# Designing a minibinder around a loop tryptophan in a UPF0235 protein

A tryptophan in a short loop, flanked by a glutamate and a serine, was the landmark of this site on the archaeal UPF0235 protein D7H99_01040. Nearby strands contributed charged and polar side chains. The binder was an 86-residue helical miniprotein.

Target: MTLDGQAILHVKVHPAAKEEGIIGYNEWSGELKIAVKAIAEGGKANKALIHVISKSFNLPKEAVEITTGLKLKSKKVKLSTTDIQQIKDIIERKLA

Starting binder: SPRYRALVKEAKRIAIEAFESFKKNGLKLLPKYRRKIRSVFKRIMAMDEEDEEEYELLDLISELMDALKAGDAEEAERLARKVLAQ

Here is the predicted structure of the unmutated complex.
Amino acid sequence: MTLDGQAILHVKVHPAAKEEGIIGYNEWSGELKIAVKAIAEGGKANKALIHVISKSFNLPKEAVEITTGLKLKSKKVKLSTTDIQQIKDIIERKLA
Amino acid sequence: SPRYRALVKEAKRIAIEAFESFKKNGLKLLPKYRRKIRSVFKRIMAMDEEDEEEYELLDLISELMDALKAGDAEEAERLARKVLAQ
Repeated sequence: MTLDGQAILHVKVHPAAKEEGIIGYNEWSGELKIAVKAIAEGGKANKALIHVISKSFNLPKEAVEITTGLKLKSKKVKLSTTDIQQIKDIIERKLA
Repeated sequence: SPRYRALVKEAKRIAIEAFESFKKNGLKLLPKYRRKIRSVFKRIMAMDEEDEEEYELLDLISELMDALKAGDAEEAERLARKVLAQ
């Protein structure tokens, strides 16, 4: 869902992974599966998630905000961007 | 919350019905169950998640639906048994 220069990602975090990045998509829940190396101690995994998303979508960290699910693996992440099509294109390329 | 749990139970019910239909009718009715499951998941995902066990059940439901979509009868039965045990 995108609103006025914002994109909302539904993500599921896979902590303590060997490699970081976008690793898949759950078509039923609409969640993007994102692996982080950090362990599942809320703050560490959240910081790592922001970093991975920032790098994956070429956004400054300030444009990436976890708005829901701070203590959960299932999260909503707001991206502040004017180029929502670029976000979609990056996701499609990573999942190809 | 009781509403979140009710929605998760509805998703479980629909997924098991999809599995039963798959056994009886093959993939003929799968588009109907895909639409129903996506609708319920949309409502679930609009809410804050409060229960890790329900979160794990939703993952199992998703895997079951993937197996049904793939026509993988053995995997669908294995996952359906796990879903029912939750």

The structures, and every gain, loss or tie described here, were estimated by computation and not measured.

At the start, binder helices 2 and 3 surrounded the target's Trp28, while Arg34, Arg38 and Lys69 formed salt bridges with the target's Glu27. Each step made one or more swaps in the current lead, the best binder so far, and was judged against it. Only improvements were carried forward.

## Step 1: Asp66 to Lys

Swapping Asp66 to Lys was strongly disfavored by the calculation. In helix 3, the aspartate had packed against and hydrogen-bonded to the target's Trp28, despite lying near the like-charged Glu27. Lysine offered a complementary charge but could not accept a hydrogen bond from the indole, which may have mattered more. The variant had no reliable binding pose to inspect.

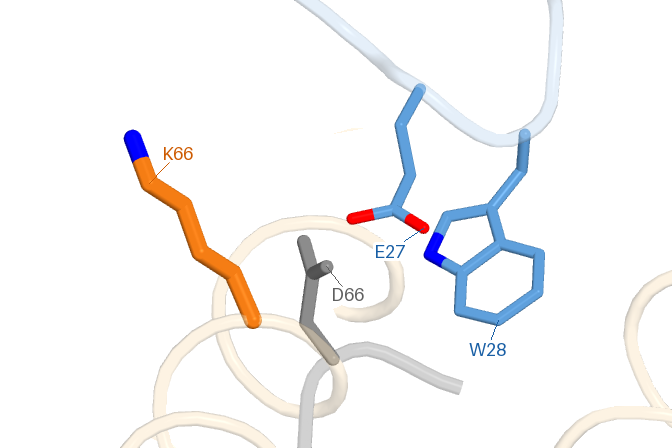
Asp66 to Lys beside the target's Glu27 and Trp28, with the old side chain gray, the new one orange and target residues blue. Only one of the repeated predictions is pictured each time, with dashes for its possible hydrogen bonds; only those that persist from model to model count as bonds in the text.

## Step 2: Ile37 to Thr, Phe41 to Tyr, Asp59 to Leu, Met65 to Ile

With Ile37 to Thr, Phe41 to Tyr, Asp59 to Leu and Met65 to Ile, the modelled interaction got much weaker. Ile37 and Phe41 in helix 2 and Met65 in helix 3 had all lain against the target's Trp28, and Asp59 had paired with its Lys12. Making that pocket more polar while removing a salt bridge was plausibly costly, but the variant could not be placed with confidence and no swap was isolated.

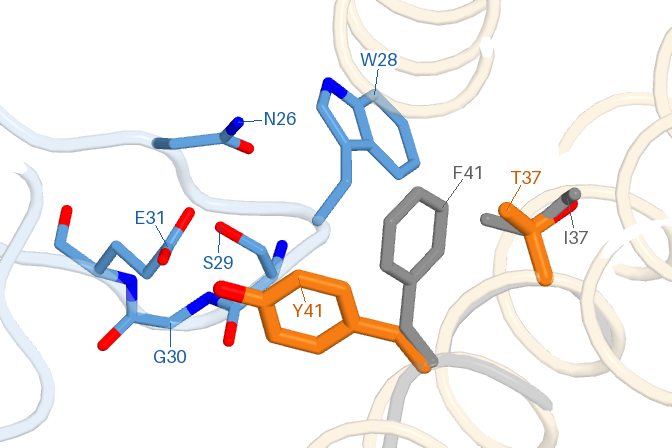
Phe41 to Tyr and Ile37 to Thr, overlaid on the earlier pose, near target residues Asn26, Trp28, Ser29 and Glu31.

## Step 3: Leu68 to Ile, Glu74 to Lys

Leu68 to Ile and Glu74 to Lys together were predicted to stabilize the complex greatly, giving a new lead. Neither position, in helices 3 and 4 respectively, touched the target consistently before or after. Elsewhere, Asp48 gained a hydrogen bond to the target's Thr68 and Lys69 settled against its Glu27 and Trp28, while Met45 and Asp66 lost some packing. The effect was presumably indirect.

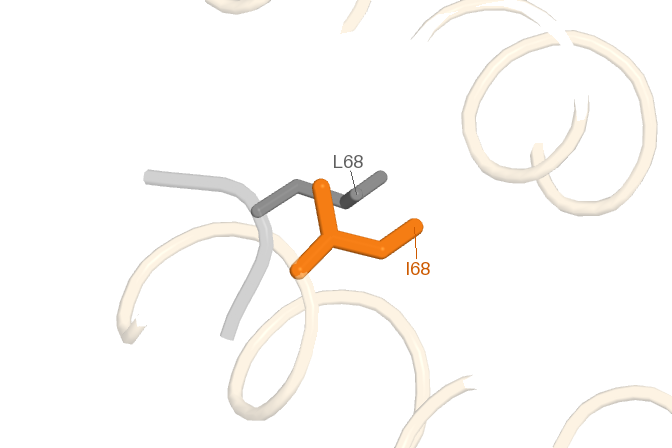
Leu68 to Ile, with no target residue close enough to be drawn.

## Step 4: Glu52 to Ala

The modelled interaction got weaker with Glu52 to Ala. From helix 3, the glutamate had packed on Leu72 in a second target loop, which alanine hardly reached. Hydrogen bonds from Ala46 to the target's Lys76 and from Asp48 to its Thr68 also disappeared. The glutamate's methylene groups may have helped seat this edge of the interface.

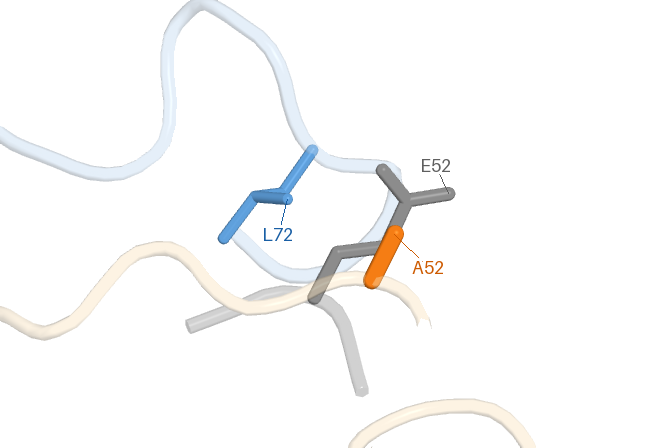
Glu52 to Ala next to the target's Leu72.

## Step 5: Arg34 to Glu, Asp48 to Ser

The calculation disfavored Arg34 to Glu combined with Asp48 to Ser. Position 34, in helix 2, stayed against the target's Trp28, but its salt bridge with Glu27 became a like-charge encounter. In the loop after helix 2, serine lost Asp48's hydrogen bond to the target's Thr68 and its salt bridge with Lys76. Either could explain the result, even though Arg38 picked up the pairing with Glu27.

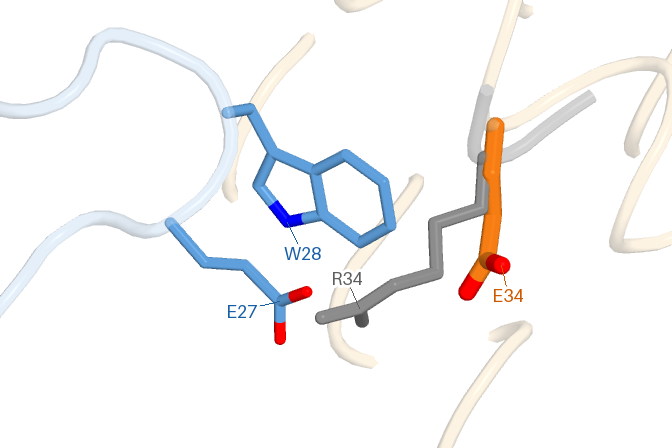
Arg34 to Glu beside the target's Glu27 and Trp28.

## Step 6: Tyr4 to Phe

Tyr4 to Phe was favored by the calculation and joined the lead. This helix 1 position made no lasting target contact with or without its hydroxyl. The only interface change was that Glu50 stopped packing on the target's Thr68, so the contacts did not explain the gain.

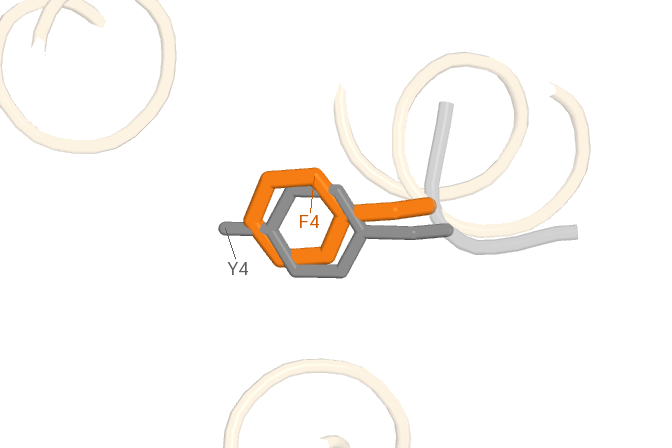
Tyr4 to Phe, with no target residue near enough to show.

## Step 7: Ala46 to Lys, Glu50 to Phe

Pairing Ala46 to Lys with Glu50 to Phe was predicted to destabilize the complex. At the end of helix 2, position 46 lost its backbone hydrogen bond to the target's Lys76. In the following loop, phenylalanine spread across the target's Thr68, Gly69, Leu72 and Ser74, but gave up Glu50's hydrogen bond to the Gly69 backbone. Broader packing apparently did not offset the polar losses.

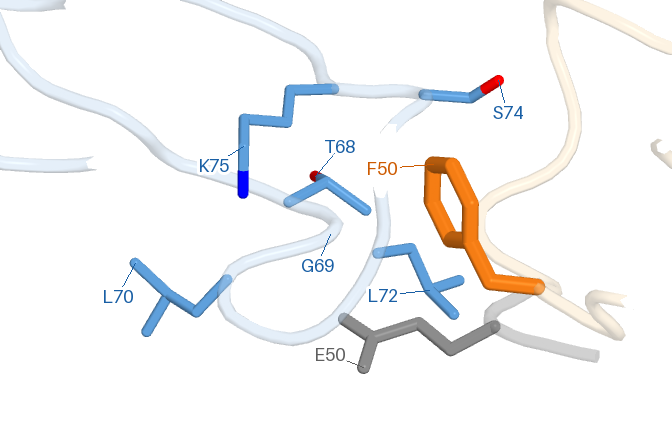
Glu50 to Phe among target residues Thr68, Gly69, Leu72 and Ser74.

## Step 8: Glu50 to Val, Tyr55 to Asn

Glu50 to Val with Tyr55 to Asn made the modelled interaction far weaker. Valine still touched the target's Leu72 but lost hold of Gly69. In helix 3, Tyr55 had covered the target's Leu72 and Ser74, whereas asparagine only grazed Leu72. Met47's backbone hydrogen bond to the target's Lys76 went too. The smaller side chains probably left this patch underpacked.

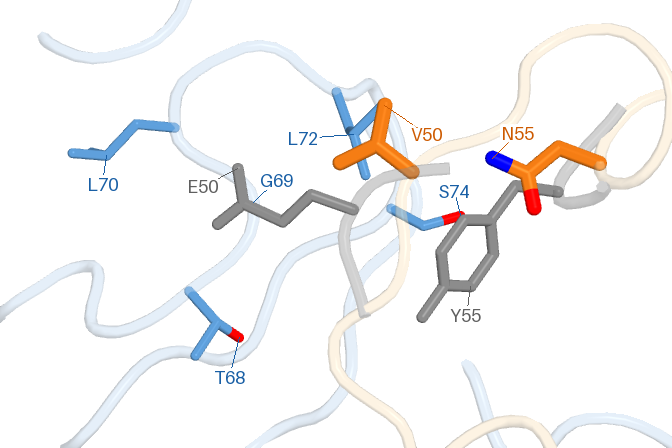
Glu50 to Val and Tyr55 to Asn near the target's Thr68, Gly69, Leu72 and Ser74.

## Step 9: Arg38 to Tyr, Met45 to His

Two helix 2 swaps, Arg38 to Tyr and Met45 to His, were disfavored by the calculation. Tyrosine largely lost the arginine's packing on the target's Trp28. Histidine kept methionine's contacts with the target's His10, Glu31 and Lys76, and added a hydrogen bond to the Ser29 backbone. That made position 38 a reasonable suspect, though Ala46 also lost its bond to Lys76.

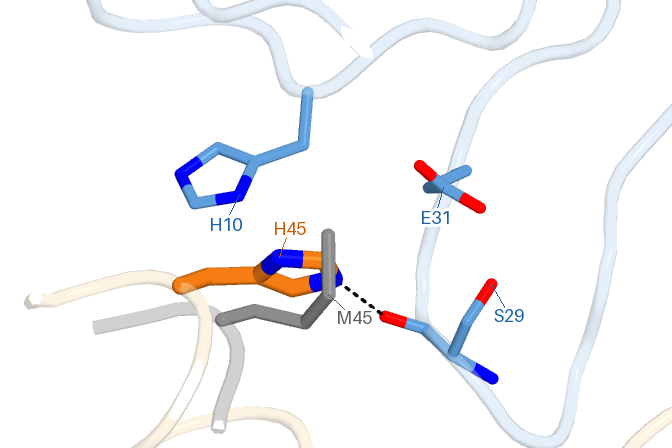
Met45 to His beside the target's His10, Ser29 and Glu31.

## Step 10: Arg34 to Lys, Met45 to Asn, Ala46 to Leu, Glu52 to Arg

Arg34 to Lys, Met45 to Asn, Ala46 to Leu and Glu52 to Arg were jointly predicted to destabilize the complex severely. Lys34 preserved the arginine's contacts, but Asn45 traded packing on the target's His10 and Glu31 for a hydrogen bond to its Ser29 backbone. Arg52 only brushed the target's Leu72. The pose shifted, and positions 46, 47 and 48 lost their polar links to the target's Lys76, suggesting that the binder's loop had come loose.

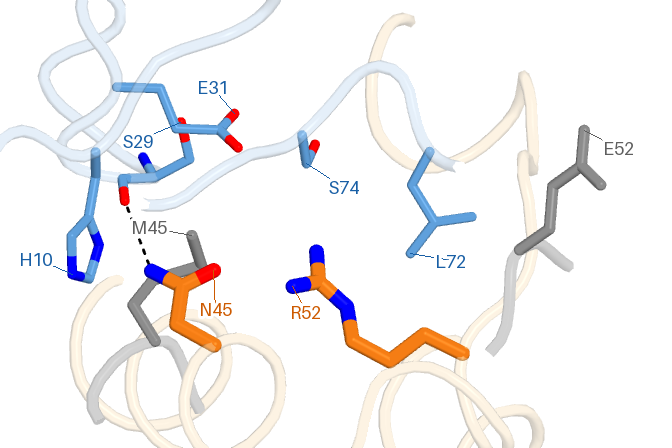
Met45 to Asn and Glu52 to Arg near the target's His10, Ser29, Glu31, Leu72 and Ser74.

## Step 11: Ile37 to Val

Ile37 to Val left the modelled interaction essentially unchanged, so isoleucine stayed. Valine still rested on the target's Trp28, suggesting that this wall of the pocket could spare a carbon while remaining hydrophobic.

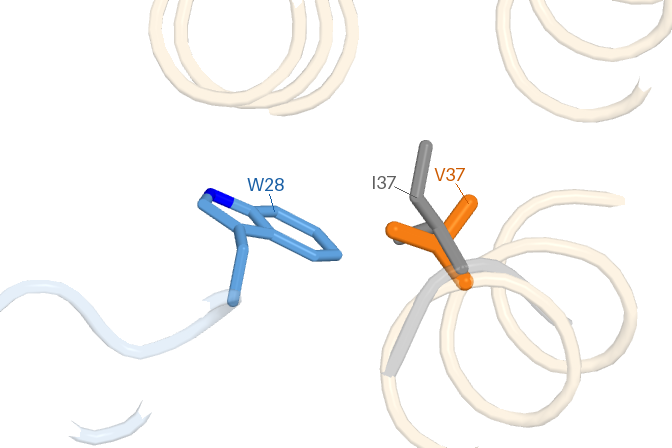
Ile37 to Val against the target's Trp28.

## Step 12: Met45 to Phe, Glu52 to Asp, Tyr55 to Trp, Asp66 to Ser

The modelled interaction weakened with Met45 to Phe, Glu52 to Asp, Tyr55 to Trp and Asp66 to Ser. Phe45 and Trp55 kept their predecessors' contacts, and Ser66 still hydrogen-bonded to the target's Trp28. However, the shorter Asp52 scarcely met the target's Leu72, and Ala46 and Met47 lost their backbone bonds to its Lys76. Those losses offered a possible explanation without singling out one swap.

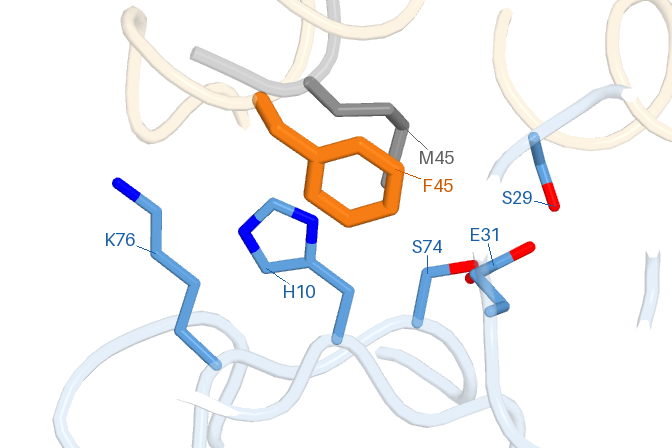
Met45 to Phe among the target's His10, Ser29, Glu31, Ser74 and Lys76.

## Step 13: Leu30 to Phe, Pro31 to Asn, Glu49 to Asp, Glu54 to Leu

Leu30 to Phe, Pro31 to Asn, Glu49 to Asp and Glu54 to Leu made the modelled interaction stronger, and all four entered the lead. From helix 2, Phe30 reached the target's Trp28, which leucine had not steadily done. The other three positions had little or no target contact either way.

Arg38 replaced Arg34 in pairing with the target's Glu27, and Ser62 gained a backbone hydrogen bond to Trp28, while Ala46 and Glu50 lost their hydrogen bonds to the target. Fuller enclosure of the indole may have helped, but Phe30 was not tested alone.

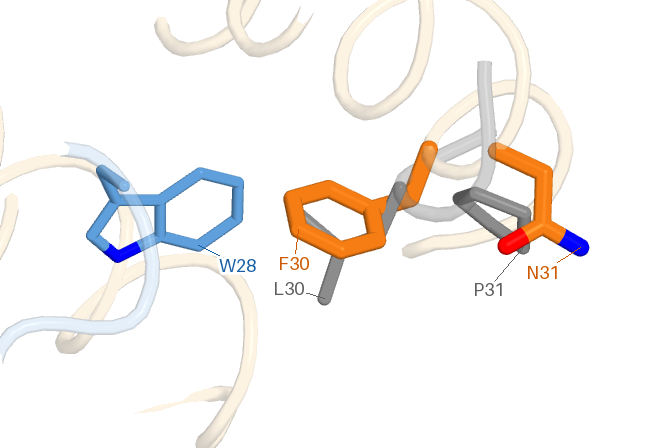
Leu30 to Phe and Pro31 to Asn near the target's Trp28.

## Step 14: Phe30 to Asp, Met65 to Ser

Phe30 to Asp plus Met65 to Ser was disfavored by the calculation. Asp30 lost contact with the target's Trp28, although Ser65 retained it. The pose moved, bringing the indole against the binder's Ala15, Ala18 and Leu29, and Arg38's salt bridge broke. The smaller, polar side chains seemed to have reshaped the pocket.

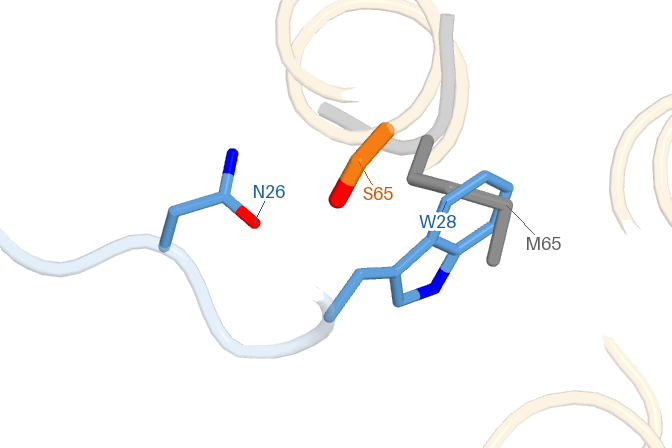
Met65 to Ser near the target's Asn26 and Trp28, with the old binder overlaid on the new pose.

## Step 15: Phe41 to Leu, Glu52 to Arg

Combining Phe41 to Leu with Glu52 to Arg was predicted to destabilize the complex. Leucine still packed on the target's Trp28 and Ser29, though with less surface to offer than a ring. Arg52 again made only glancing contact with the target's Leu72. Either swap may have cost packing, despite Arg34 regaining its salt bridge.

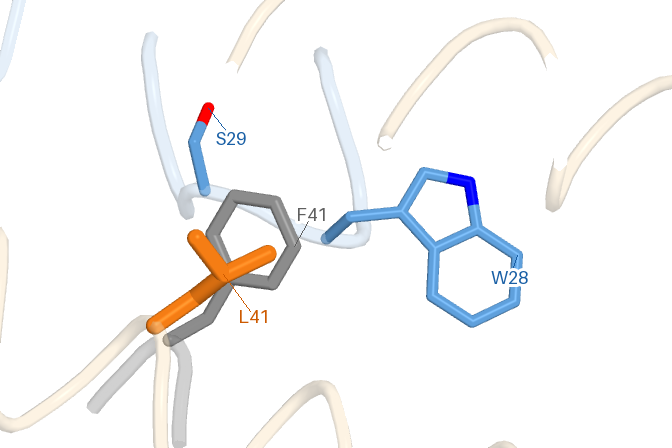
Phe41 to Leu beside the target's Trp28 and Ser29.

## Step 16: Arg34 to Leu

The calculation was about neutral on Arg34 to Leu, and the swap was not kept. In the current lead, Arg34 packed on the target's Trp28 without a salt bridge, and leucine did the same, so its charge appeared dispensable here. Phe30 lost its Trp28 contact at no evident cost, a reason not to overcredit that ring.

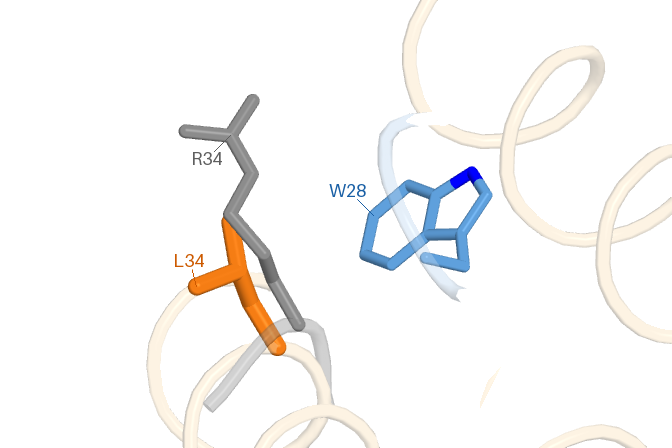
Arg34 to Leu against the target's Trp28.

## Step 17: Phe30 to Leu, Arg38 to Lys, Met45 to Gln, Glu52 to Leu

Phe30 to Leu, Arg38 to Lys, Met45 to Gln and Glu52 to Leu gave a weaker modelled interaction. Lys38 kept the salt bridge with the target's Glu27, but Leu30 fell short of Trp28. Gln45 exchanged packing on the target's Ser29 and Glu31 for contact with His10, including a hydrogen bond. Leu52 hardly met the target's Leu72, so hydrophobicity alone did not seem to secure that contact.

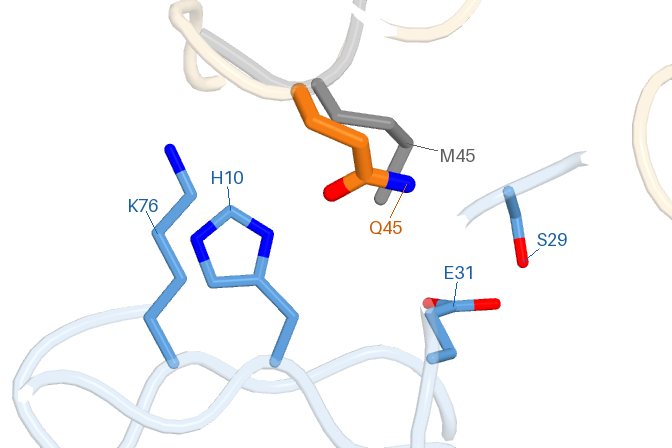
Met45 to Gln among the target's His10, Ser29, Glu31 and Lys76.

## Step 18: Asp66 to Val

On its own, Asp66 to Val was disfavored by the calculation. Valine removed the like charge near the target's Glu27, but also the hydrogen bond to Trp28, and Ser62 lost its backbone bond to that residue. As with lysine in step 1, the result suggested that a hydrogen-bond acceptor here was worth the repulsion.

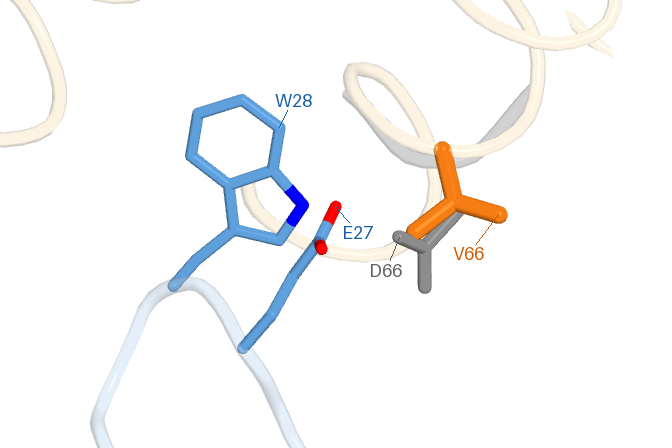
Asp66 to Val beside the target's Glu27 and Trp28.

## Step 19: Arg38 to Lys, Phe41 to Leu, Glu52 to Asp, Lys69 to His

The modelled interaction got much weaker with Arg38 to Lys, Phe41 to Leu, Glu52 to Asp and Lys69 to His. The binder adopted a different pose, in which neither Lys38 nor His69, in helix 3, paired with the target's Glu27. His69 lay against Trp28 instead, and Leu41 and Asp52 made no consistent target contact. Lys38 and Leu41 had kept their contacts in earlier variants, so these losses may have reflected the combination.

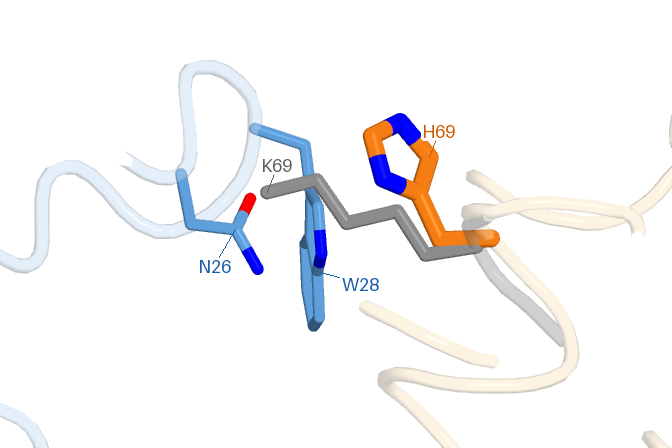
Lys69 to His near the target's Asn26 and Trp28, with the old binder superimposed on the new pose.

## The final design

The best design was the step 13 lead, carrying Tyr4 to Phe, Leu30 to Phe, Pro31 to Asn, Glu49 to Asp, Glu54 to Leu, Leu68 to Ile and Glu74 to Lys. The calculation favored it strongly over the start and gave it a confident interface, although only Phe30 among the new residues steadily touched the target.

Final binder: SPRFRALVKEAKRIAIEAFESFKKNGLKLFNKYRRKIRSVFKRIMAMDDEDEELYELLDLISELMDAIKAGDAKEAERLARKVLAQ

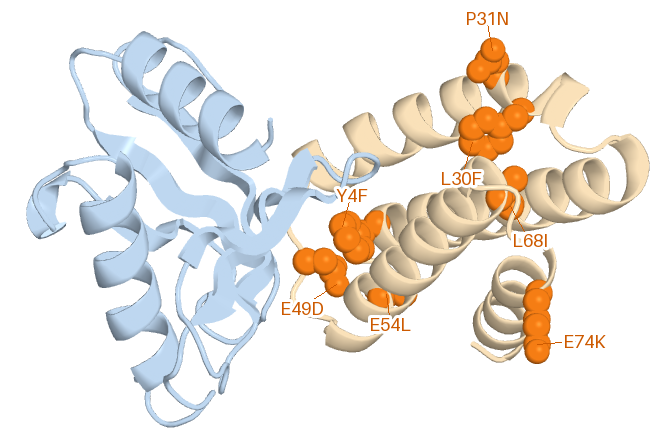
The final complex, with the target pale blue, the binder pale orange and side chains that differ from the start as orange spheres.

## What this target wants from a binder

The predictions favored a largely hydrophobic pocket for the target's Trp28, built from Phe30, Ile37, Phe41, Met65 and the stems of Arg34 and Arg38, with hydrogen bonds from Ser62 and Asp66. Valine at 37 and leucine at 34 were each tolerated. Positive side chains at 38 and 69 complemented the target's Glu27, and Asp59 paired with its Lys12.

Across the rest of the site, the favored designs had Met45 against the target's Ser29 and Glu31, the backbones of Met45 and Met47 bonded to its Lys76, and Asp48 engaging both Lys76 and Thr68. The long Glu52 and aromatic Tyr55 covered the target's Leu72.

The predictions argued against removing the acceptor at 66 or trimming Glu52 to alanine. With less certainty, since those swaps came in groups, they also disfavored making the pocket more polar, replacing Met45 or shrinking Tyr55.